# Changing a minibinder against a Chloroflexota response regulator

The target was a response regulator from Chloroflexota, possibly a single domain of it.

Target sequence: MTTNPEHNGGAVILLVEDTAVQALRFKANLEENGCMVRWVENGRDGLQAAHESFYDLIILDIELPDINGFEVCRRLKADPAVAEIPVIMLTTRDRAEDALIGLNTGAVDYIPKDNFADLVLLETIKQMGLL

Starting binder sequence: SSKGRSPKEERQVKEIELHQIRRYFPLMNDKQKAVFNEIMDKVNADPGITADELYDVRQEVGRLAAQGQ

This is the structural model for those sequences.
Amino acid sequence: MTTNPEHNGGAVILLVEDTAVQALRFKANLEENGCMVRWVENGRDGLQAAHESFYDLIILDIELPDINGFEVCRRLKADPAVAEIPVIMLTTRDRAEDALIGLNTGAVDYIPKDNFADLVLLETIKQMGLL
Amino acid sequence: SSKGRSPKEERQVKEIELHQIRRYFPLMNDKQKAVFNEIMDKVNADPGITADELYDVRQEVGRLAAQGQ
Repeated sequence: MTTNPEHNGGAVILLVEDTAVQALRFKANLEENGCMVRWVENGRDGLQAAHESFYDLIILDIELPDINGFEVCRRLKADPAVAEIPVIMLTTRDRAEDALIGLNTGAVDYIPKDNFADLVLLETIKQMGLL
Repeated sequence: SSKGRSPKEERQVKEIELHQIRRYFPLMNDKQKAVFNEIMDKVNADPGITADELYDVRQEVGRLAAQGQ
């Protein structure tokens, strides 16, 4: 869902991911497809960044070193200033039970990190009208 | 299907697995799509299919998608 029709260029994305290899993988893929990506390495920095600037989308790993991603999502959705920013969970936890938790916490989607996560993520962002 | 989940939770988990399976379809070429449809015909013909079995189907579908990439 496009929330700012005056936004020119690709989506502005906050990526919350503690593993540099994974972060660079997803950041590079998104930027090659026209997105602008800010990467932060932990849940606290993700919460702070969400308040510092405008984002079309937050991509959030569950396994973060400080605050797990379910709790980060809950805090984002509890704060009216940022609650409307859609959250996609992107994580190695590939069981539907974990996906159900994420969706019930307010994430709009849950994407397991497998070999196709790059393609699935791009297709999801396109379906949301952000590409 | 009775791995500690309520019937409601089982239905919710099955729907999530079906959603995750279907999202591979746009990534597939025509030959892969034909195989995908054969797999889903078997899934749809199994009224007793469990969420754990759908998880296994998702792994198979992911491997199918990989063959065309």

All structures and effects on binding here were computed, so they are plausible estimates rather than measurements.

## Trial 1: V13N

Predicted affinity following V13N, with the starting design as the parent, was maintained. In helix 1 of the binder, V13 had rested against target A96. Asparagine kept that contact and also reached target E97, suggesting that this spot tolerated a small polar side chain without rewarding it. The change was not kept.

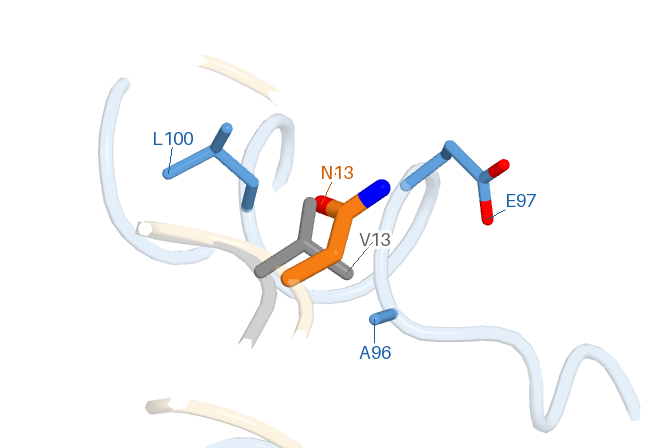
V13N, with the old side chain in gray, the new one in orange and target A96, E97 and L100 in blue. Here and below, any dashes link polar atoms that lie close in one sampled model; the description keeps to bonds found in a majority of the models.

## Trial 2: E17W+Q20W

The binder bearing E17W+Q20W was predicted to engage the target far less tightly than the parent. In binder helix 1, E17 had touched target A96, while Q20 had hydrogen-bonded to the backbone of target Y110 and lain against target P112. The variant could not be placed reliably on the target and was dropped. The tryptophans may have been too bulky, though neither could be blamed individually.

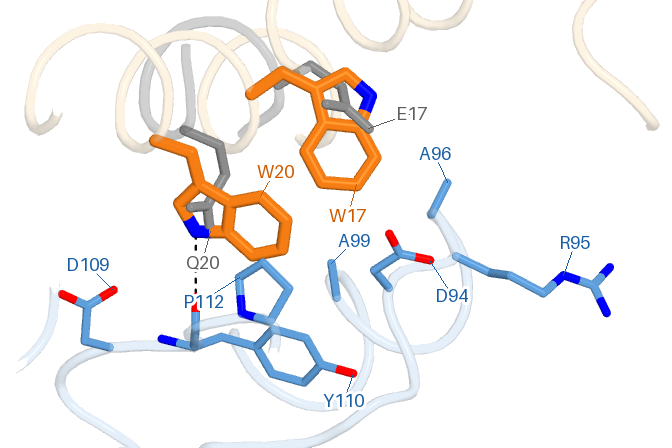
E17W+Q20W, shown with target residues including A96, Y110 and P112.

## Trial 3: Q12Y+Y55D

Under Q12Y+Y55D, the computed affinity moved sharply downward. Binder Q12, in helix 1, had leaned on target L100. Binder Y55, in helix 3, had lain against target D94 and R95 and hydrogen-bonded to D94. An aspartate there might have been repelled by D94, but with paired changes and no trustworthy structure, the cause remained open. The parent stayed as it was.

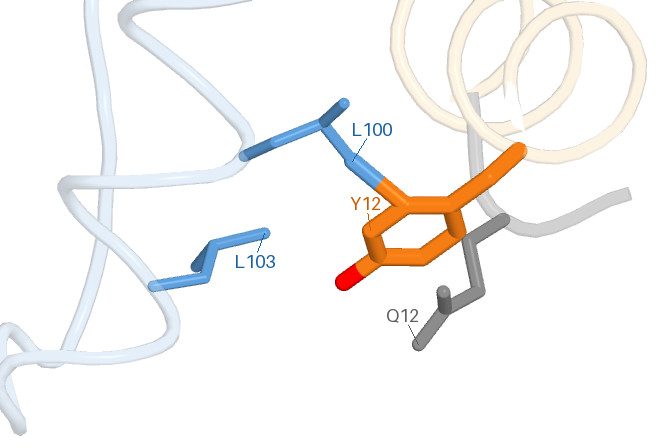
The Q12Y change, shown with target L100 and L103.

## Trial 4: G62I

When G62I was introduced, predicted binding improved greatly. Lacking a side chain, G62 in binder helix 3 had only grazed target F116. Isoleucine packed against that aromatic ring, and binder Y24 gained packing against target D114. Covering the hydrophobic ring probably explained the gain, and replacing a flexible glycine may also have steadied the helix. This variant became the parent.

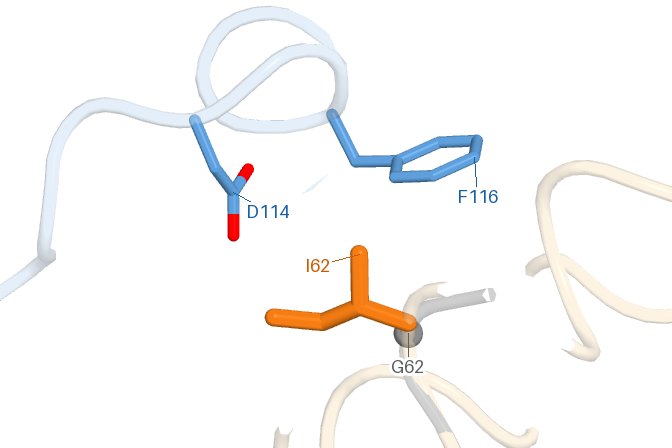
G62I, shown with target D114 and F116.

## Trial 5: S2K

The modelled grip of the S2K variant neither tightened nor loosened appreciably. S2, in the binder's opening loop, had made no lasting contact with the target. Lysine brought a positive charge near target R95, also positive, but perhaps a mobile chain end could accommodate it at little cost. The change was left behind.

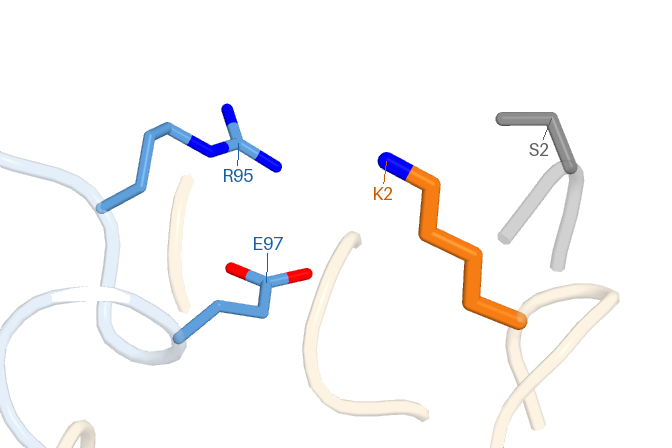
S2K, shown with target R95 and E97, with the old binder laid onto the new pose.

## Trial 6: R23E+L27F

Relative to the parent, predicted affinity following R23E+L27F decreased steeply. R23, in binder helix 1, had formed a salt bridge with target D109, hydrogen-bonded to target T124 and the Y110 backbone, and packed against target V120. Glutamate kept only the packing and set a negative charge beside D109.

One turn along, the phenylalanine at binder position 27 touched target L119 and V120, where leucine had touched F116 and L119. The charge reversal seemed the likelier cause, although this trial did not isolate it. The pair was discarded.

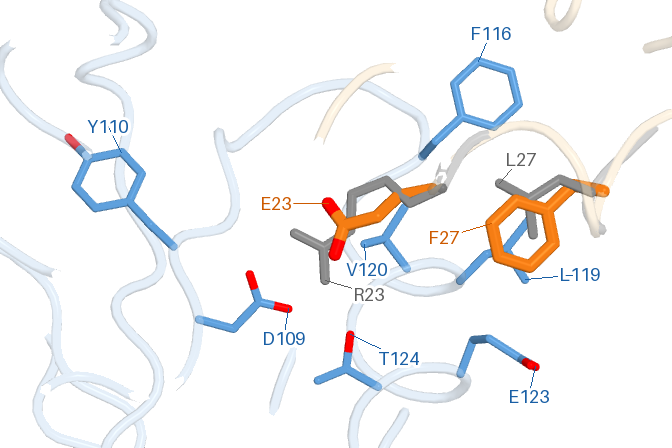
R23E+L27F, shown with target residues including D109, Y110, L119, V120 and T124.

## Trial 7: Y55W

The binder bearing Y55W was expected to engage the target less tightly than the parent. Tryptophan still lay against target R95 but lost the tyrosine's hydrogen bond and packing with target D94. Binder Y24 also stopped packing against target D114. An aromatic ring alone was apparently insufficient here, perhaps because the tyrosine hydroxyl was well placed to meet the carboxylate. Binder Y55 was retained.

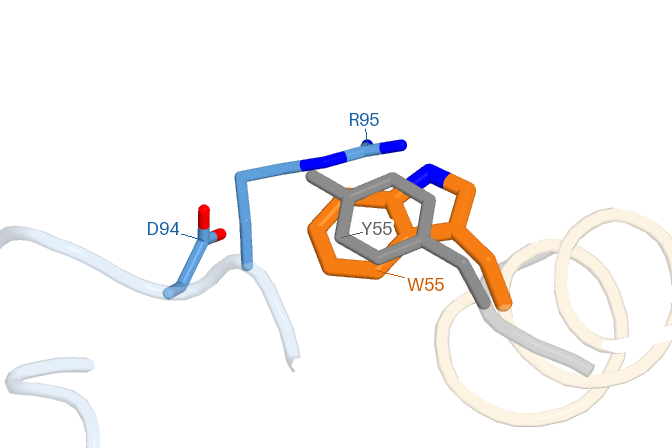
Y55W, shown with target D94 and R95.

## Trial 8: R23L+A66F

Under R23L+A66F, the predicted affinity fell a long way. Leucine at binder position 23 preserved the contact with target V120 but none of the arginine's polar bonds. In binder helix 3, F66 touched target F116, as alanine already had.

Elsewhere, binder H19 gained a hydrogen bond to target D109, binder Y24 traded packing against target D114 for V120, and binder R5 came near the like charge of target R95. Losing the arginine's bonds plausibly dominated, though the effects could not be separated. Neither change was kept.

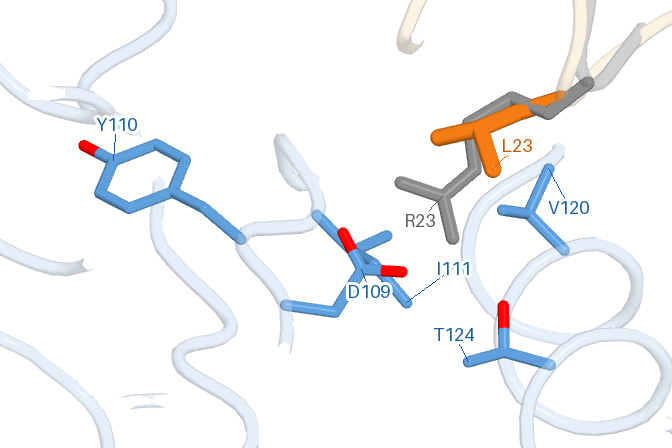
The R23L change, shown with target D109, Y110, I111, V120 and T124.

## Trial 9: H19Y

When H19Y was introduced, computed binding improved. H19, in binder helix 1, had only brushed target D109, whereas tyrosine packed against it and formed a hydrogen bond. The longer side chain probably brought a donor within comfortable reach of the carboxylate that binder R23 also engaged. H19Y joined G62I in the parent.

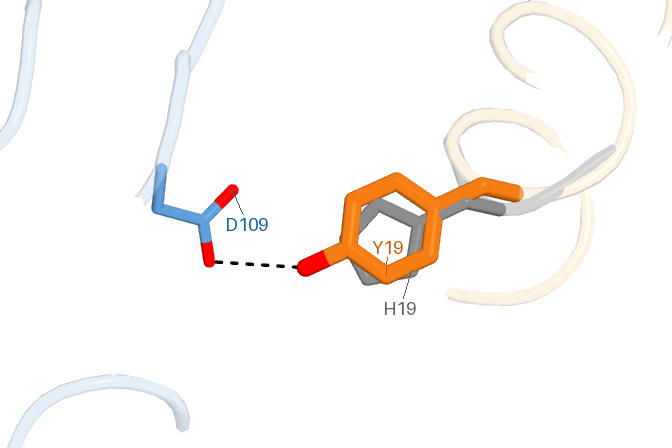
H19Y, shown with target D109.

## Trial 10: I16R+E17D

The predicted grip of the I16R+E17D variant loosened greatly. I16, in binder helix 1, had sat in a hydrophobic patch formed by target A96, A99, L100 and L103. Arginine lost L100 but gained a salt bridge to target D109 and a hydrogen bond to the target's Y110 backbone. The shorter binder D17 scarcely reached target A96.

Binder Y19 lost its hydrogen bond to target D109, and binder R5 and Q12 lost their packing against target E97 and L100, respectively. The new polar bonds may have displaced more useful contacts, though E17D could also have contributed. Both changes were dropped.

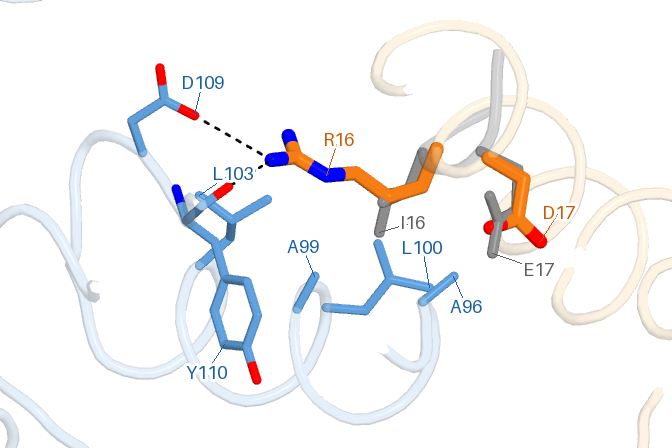
I16R+E17D, shown with target A96, A99, L100, L103, D109 and Y110.

## Trial 11: Y55R

Modelled affinity following Y55R decreased from that of the parent. Arginine gave up the tyrosine's contacts with target D94 and R95 and placed a positive charge close to R95. Binder R5 and V13 also lost packing against target E97 and A96, respectively. As with tryptophan, losing the bond to target D94 probably mattered, here perhaps compounded by repulsion. The parent was unchanged.

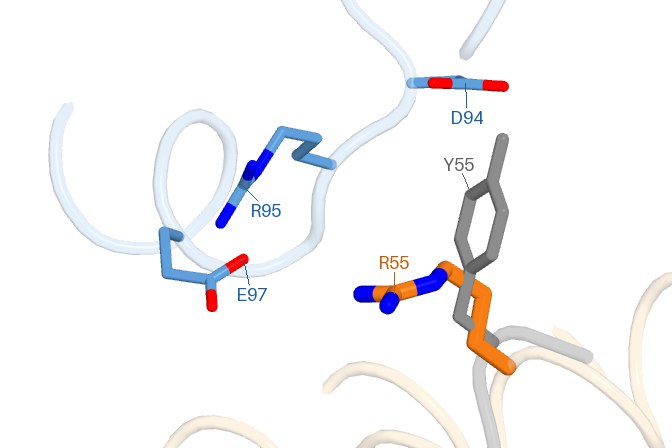
Y55R, shown with target D94, R95 and E97.

## Trial 12: R23F

The binder bearing R23F was predicted to hold the target far less tightly than the parent did. The arginine's salt bridge and hydrogen bonds disappeared, and the binder shifted, with phenylalanine settling against target A99, Y110 and P112. Binder R5 no longer packed against target E97. New nonpolar contacts apparently could not replace the polar network, and the change was rejected.

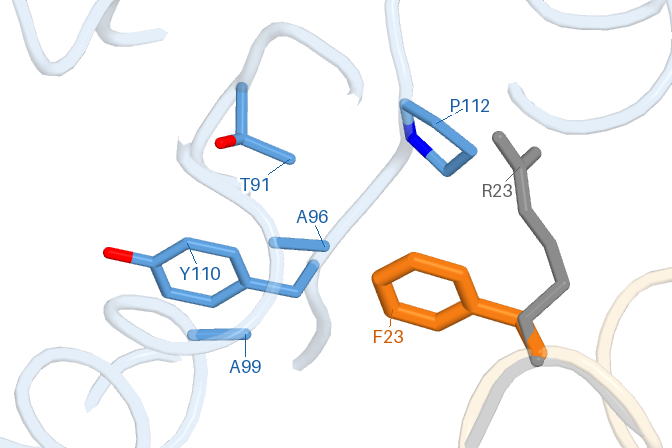
R23F, shown with target residues including A99, Y110 and P112, with the old binder laid onto the new pose.

## Trial 13: A66G

Under A66G, the computed affinity hardly moved. Binder A66 had rested against target F116, and glycine left only a glancing contact. The alanine methyl group therefore seemed to contribute little, possibly because binder I62 and its neighbours already covered the ring. The parent kept its alanine.

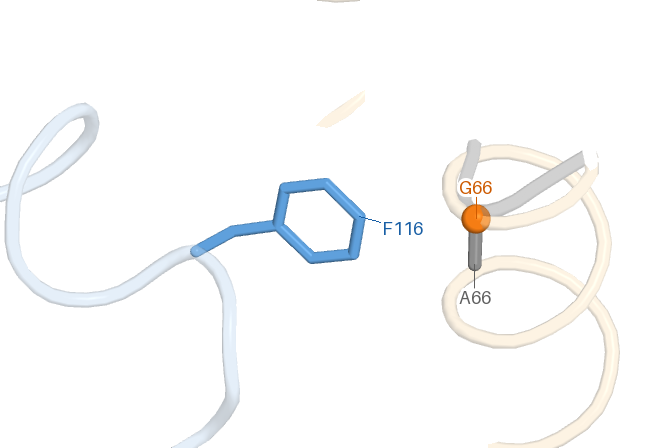
A66G, shown with target F116.

## Trial 14: E17M

When E17M was introduced, predicted binding weakened severely. Binder E17 had simply lain against target A96, yet the methionine variant yielded no dependable bound arrangement. That modest contact did not explain so large a loss, a reminder that a position can matter more than its contacts suggest. Glutamate was retained.

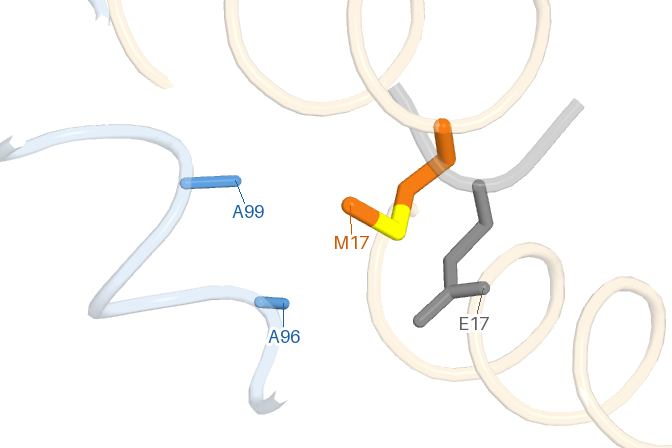
E17M, shown with target A96 and A99.

## Trial 15: R23S

The modelled grip of the R23S variant loosened greatly. Serine made none of the arginine's bonds to target D109, Y110 or T124 and hardly reached target V120. Since both a small polar residue and a large aromatic one had fared badly as single changes, the site probably needed arginine's combination of length, charge and hydrogen-bond donors. The change was discarded.

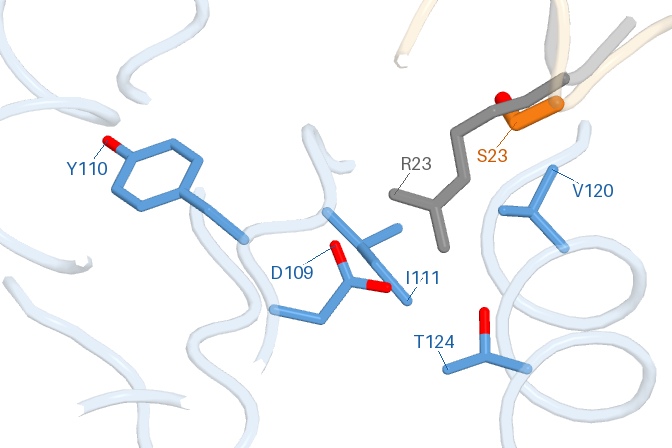
R23S, shown with target D109, Y110, I111, V120 and T124.

## Trial 16: V13A+I62K

Predicted affinity following V13A+I62K decreased relative to the parent. Binder V13 had by now packed against target A96 and E97, whereas alanine only skimmed target A96 and L100. At binder position 62, lysine lay against target D114 instead of F116. Binder R5 and E17 also lost packing against target E97 and A96, respectively. Reduced hydrophobic contact at either changed position could have explained the decline, and neither change was kept.

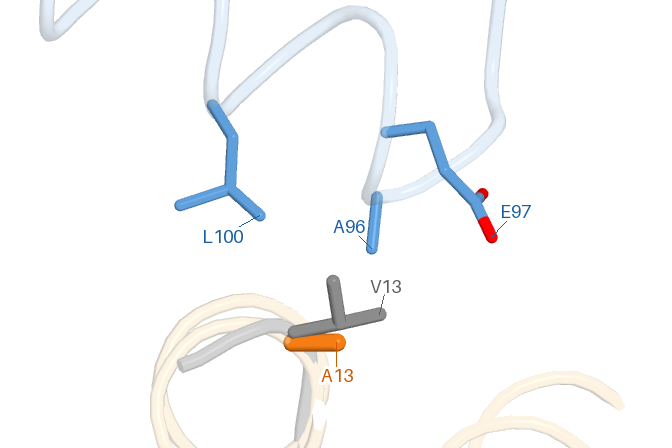
The V13A change, shown with target A96, E97 and L100.

## Trial 17: Q20A

The binder bearing Q20A was expected to engage the target much less tightly than the parent. Alanine made no persistent contact, losing the glutamine's hydrogen bond to the target's Y110 backbone and its packing against target P112. Binder R5 and V13 stopped packing against target E97, and binder D52 no longer sat near that like charge. The glutamine amide may have helped fix helix 1 in position, and it stayed in the parent.

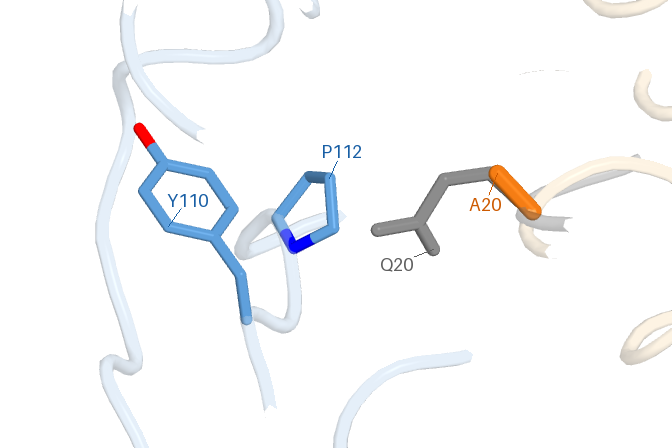
Q20A, shown with target Y110 and P112.

## Trial 18: L27F+A65L

Under L27F+A65L, the predicted affinity moved upward. Binder L27 had touched target F116 and L119, while phenylalanine spread across L119, V120 and E123 on a target helix. In binder helix 3, leucine at position 65 kept the alanine's contact with target F116, using a larger side chain.

Fuller hydrophobic coverage was a plausible reason, though neither change could be credited alone. The result also supported the view that R23E had caused the loss when paired with L27F. Both L27F and A65L were kept.

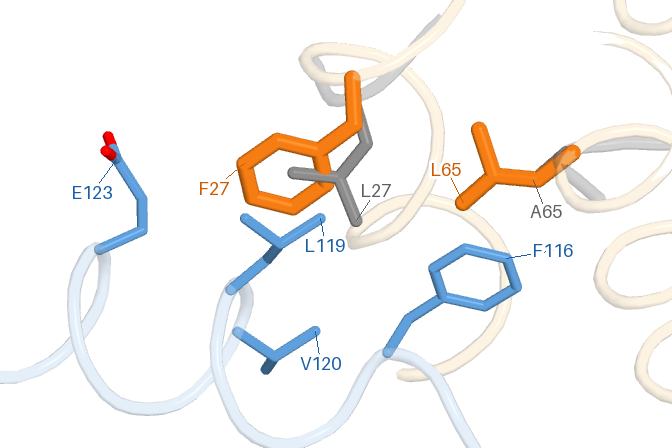
L27F+A65L, shown with target F116, L119, V120 and E123.

## The final design: H19Y+L27F+G62I+A65L

The best design carried H19Y+L27F+G62I+A65L. It was predicted to bind far better than the starting design, and its interface was modelled with confidence.

Final binder sequence: SSKGRSPKEERQVKEIELYQIRRYFPFMNDKQKAVFNEIMDKVNADPGITADELYDVRQEVIRLLAQGQ

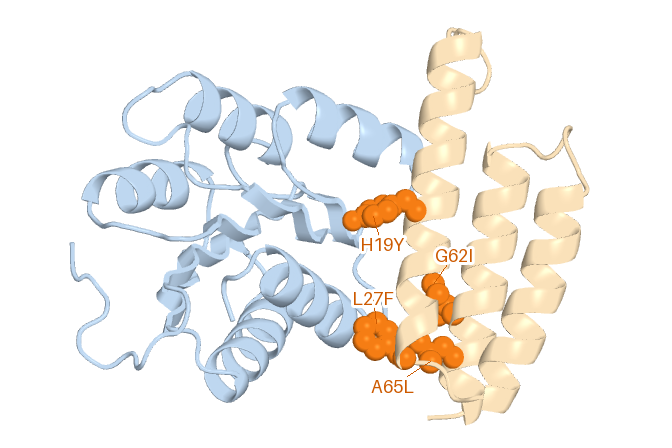
The whole final complex, with the target in pale blue, the binder in pale orange and the side chains that differ from the start as orange spheres.

The predictions favored a polar core on binder helix 1: arginine at 23 for target D109, T124 and the Y110 backbone, glutamine at 20 for that same backbone, and tyrosine at 19 for target D109. On helix 3, they preferred tyrosine at 55, bonded to target D94, over tryptophan or arginine.

Around that core, they favored hydrophobic side chains. The clearest case was binder I62 against target F116, followed by binder F27 and L65 as a pair. Binder I16 appeared suited to the patch around target L100, although it was never changed alone. Binder positions 2, 13 and 66 tolerated the single changes tried, without gain.

The predictions argued against replacing binder R23, Q20 or Y55, and against changing binder E17, for reasons the contacts left unclear. Less certainly, they discouraged putting charges into the hydrophobic sites at binder positions 16 and 62, or setting an acidic side chain against target D109.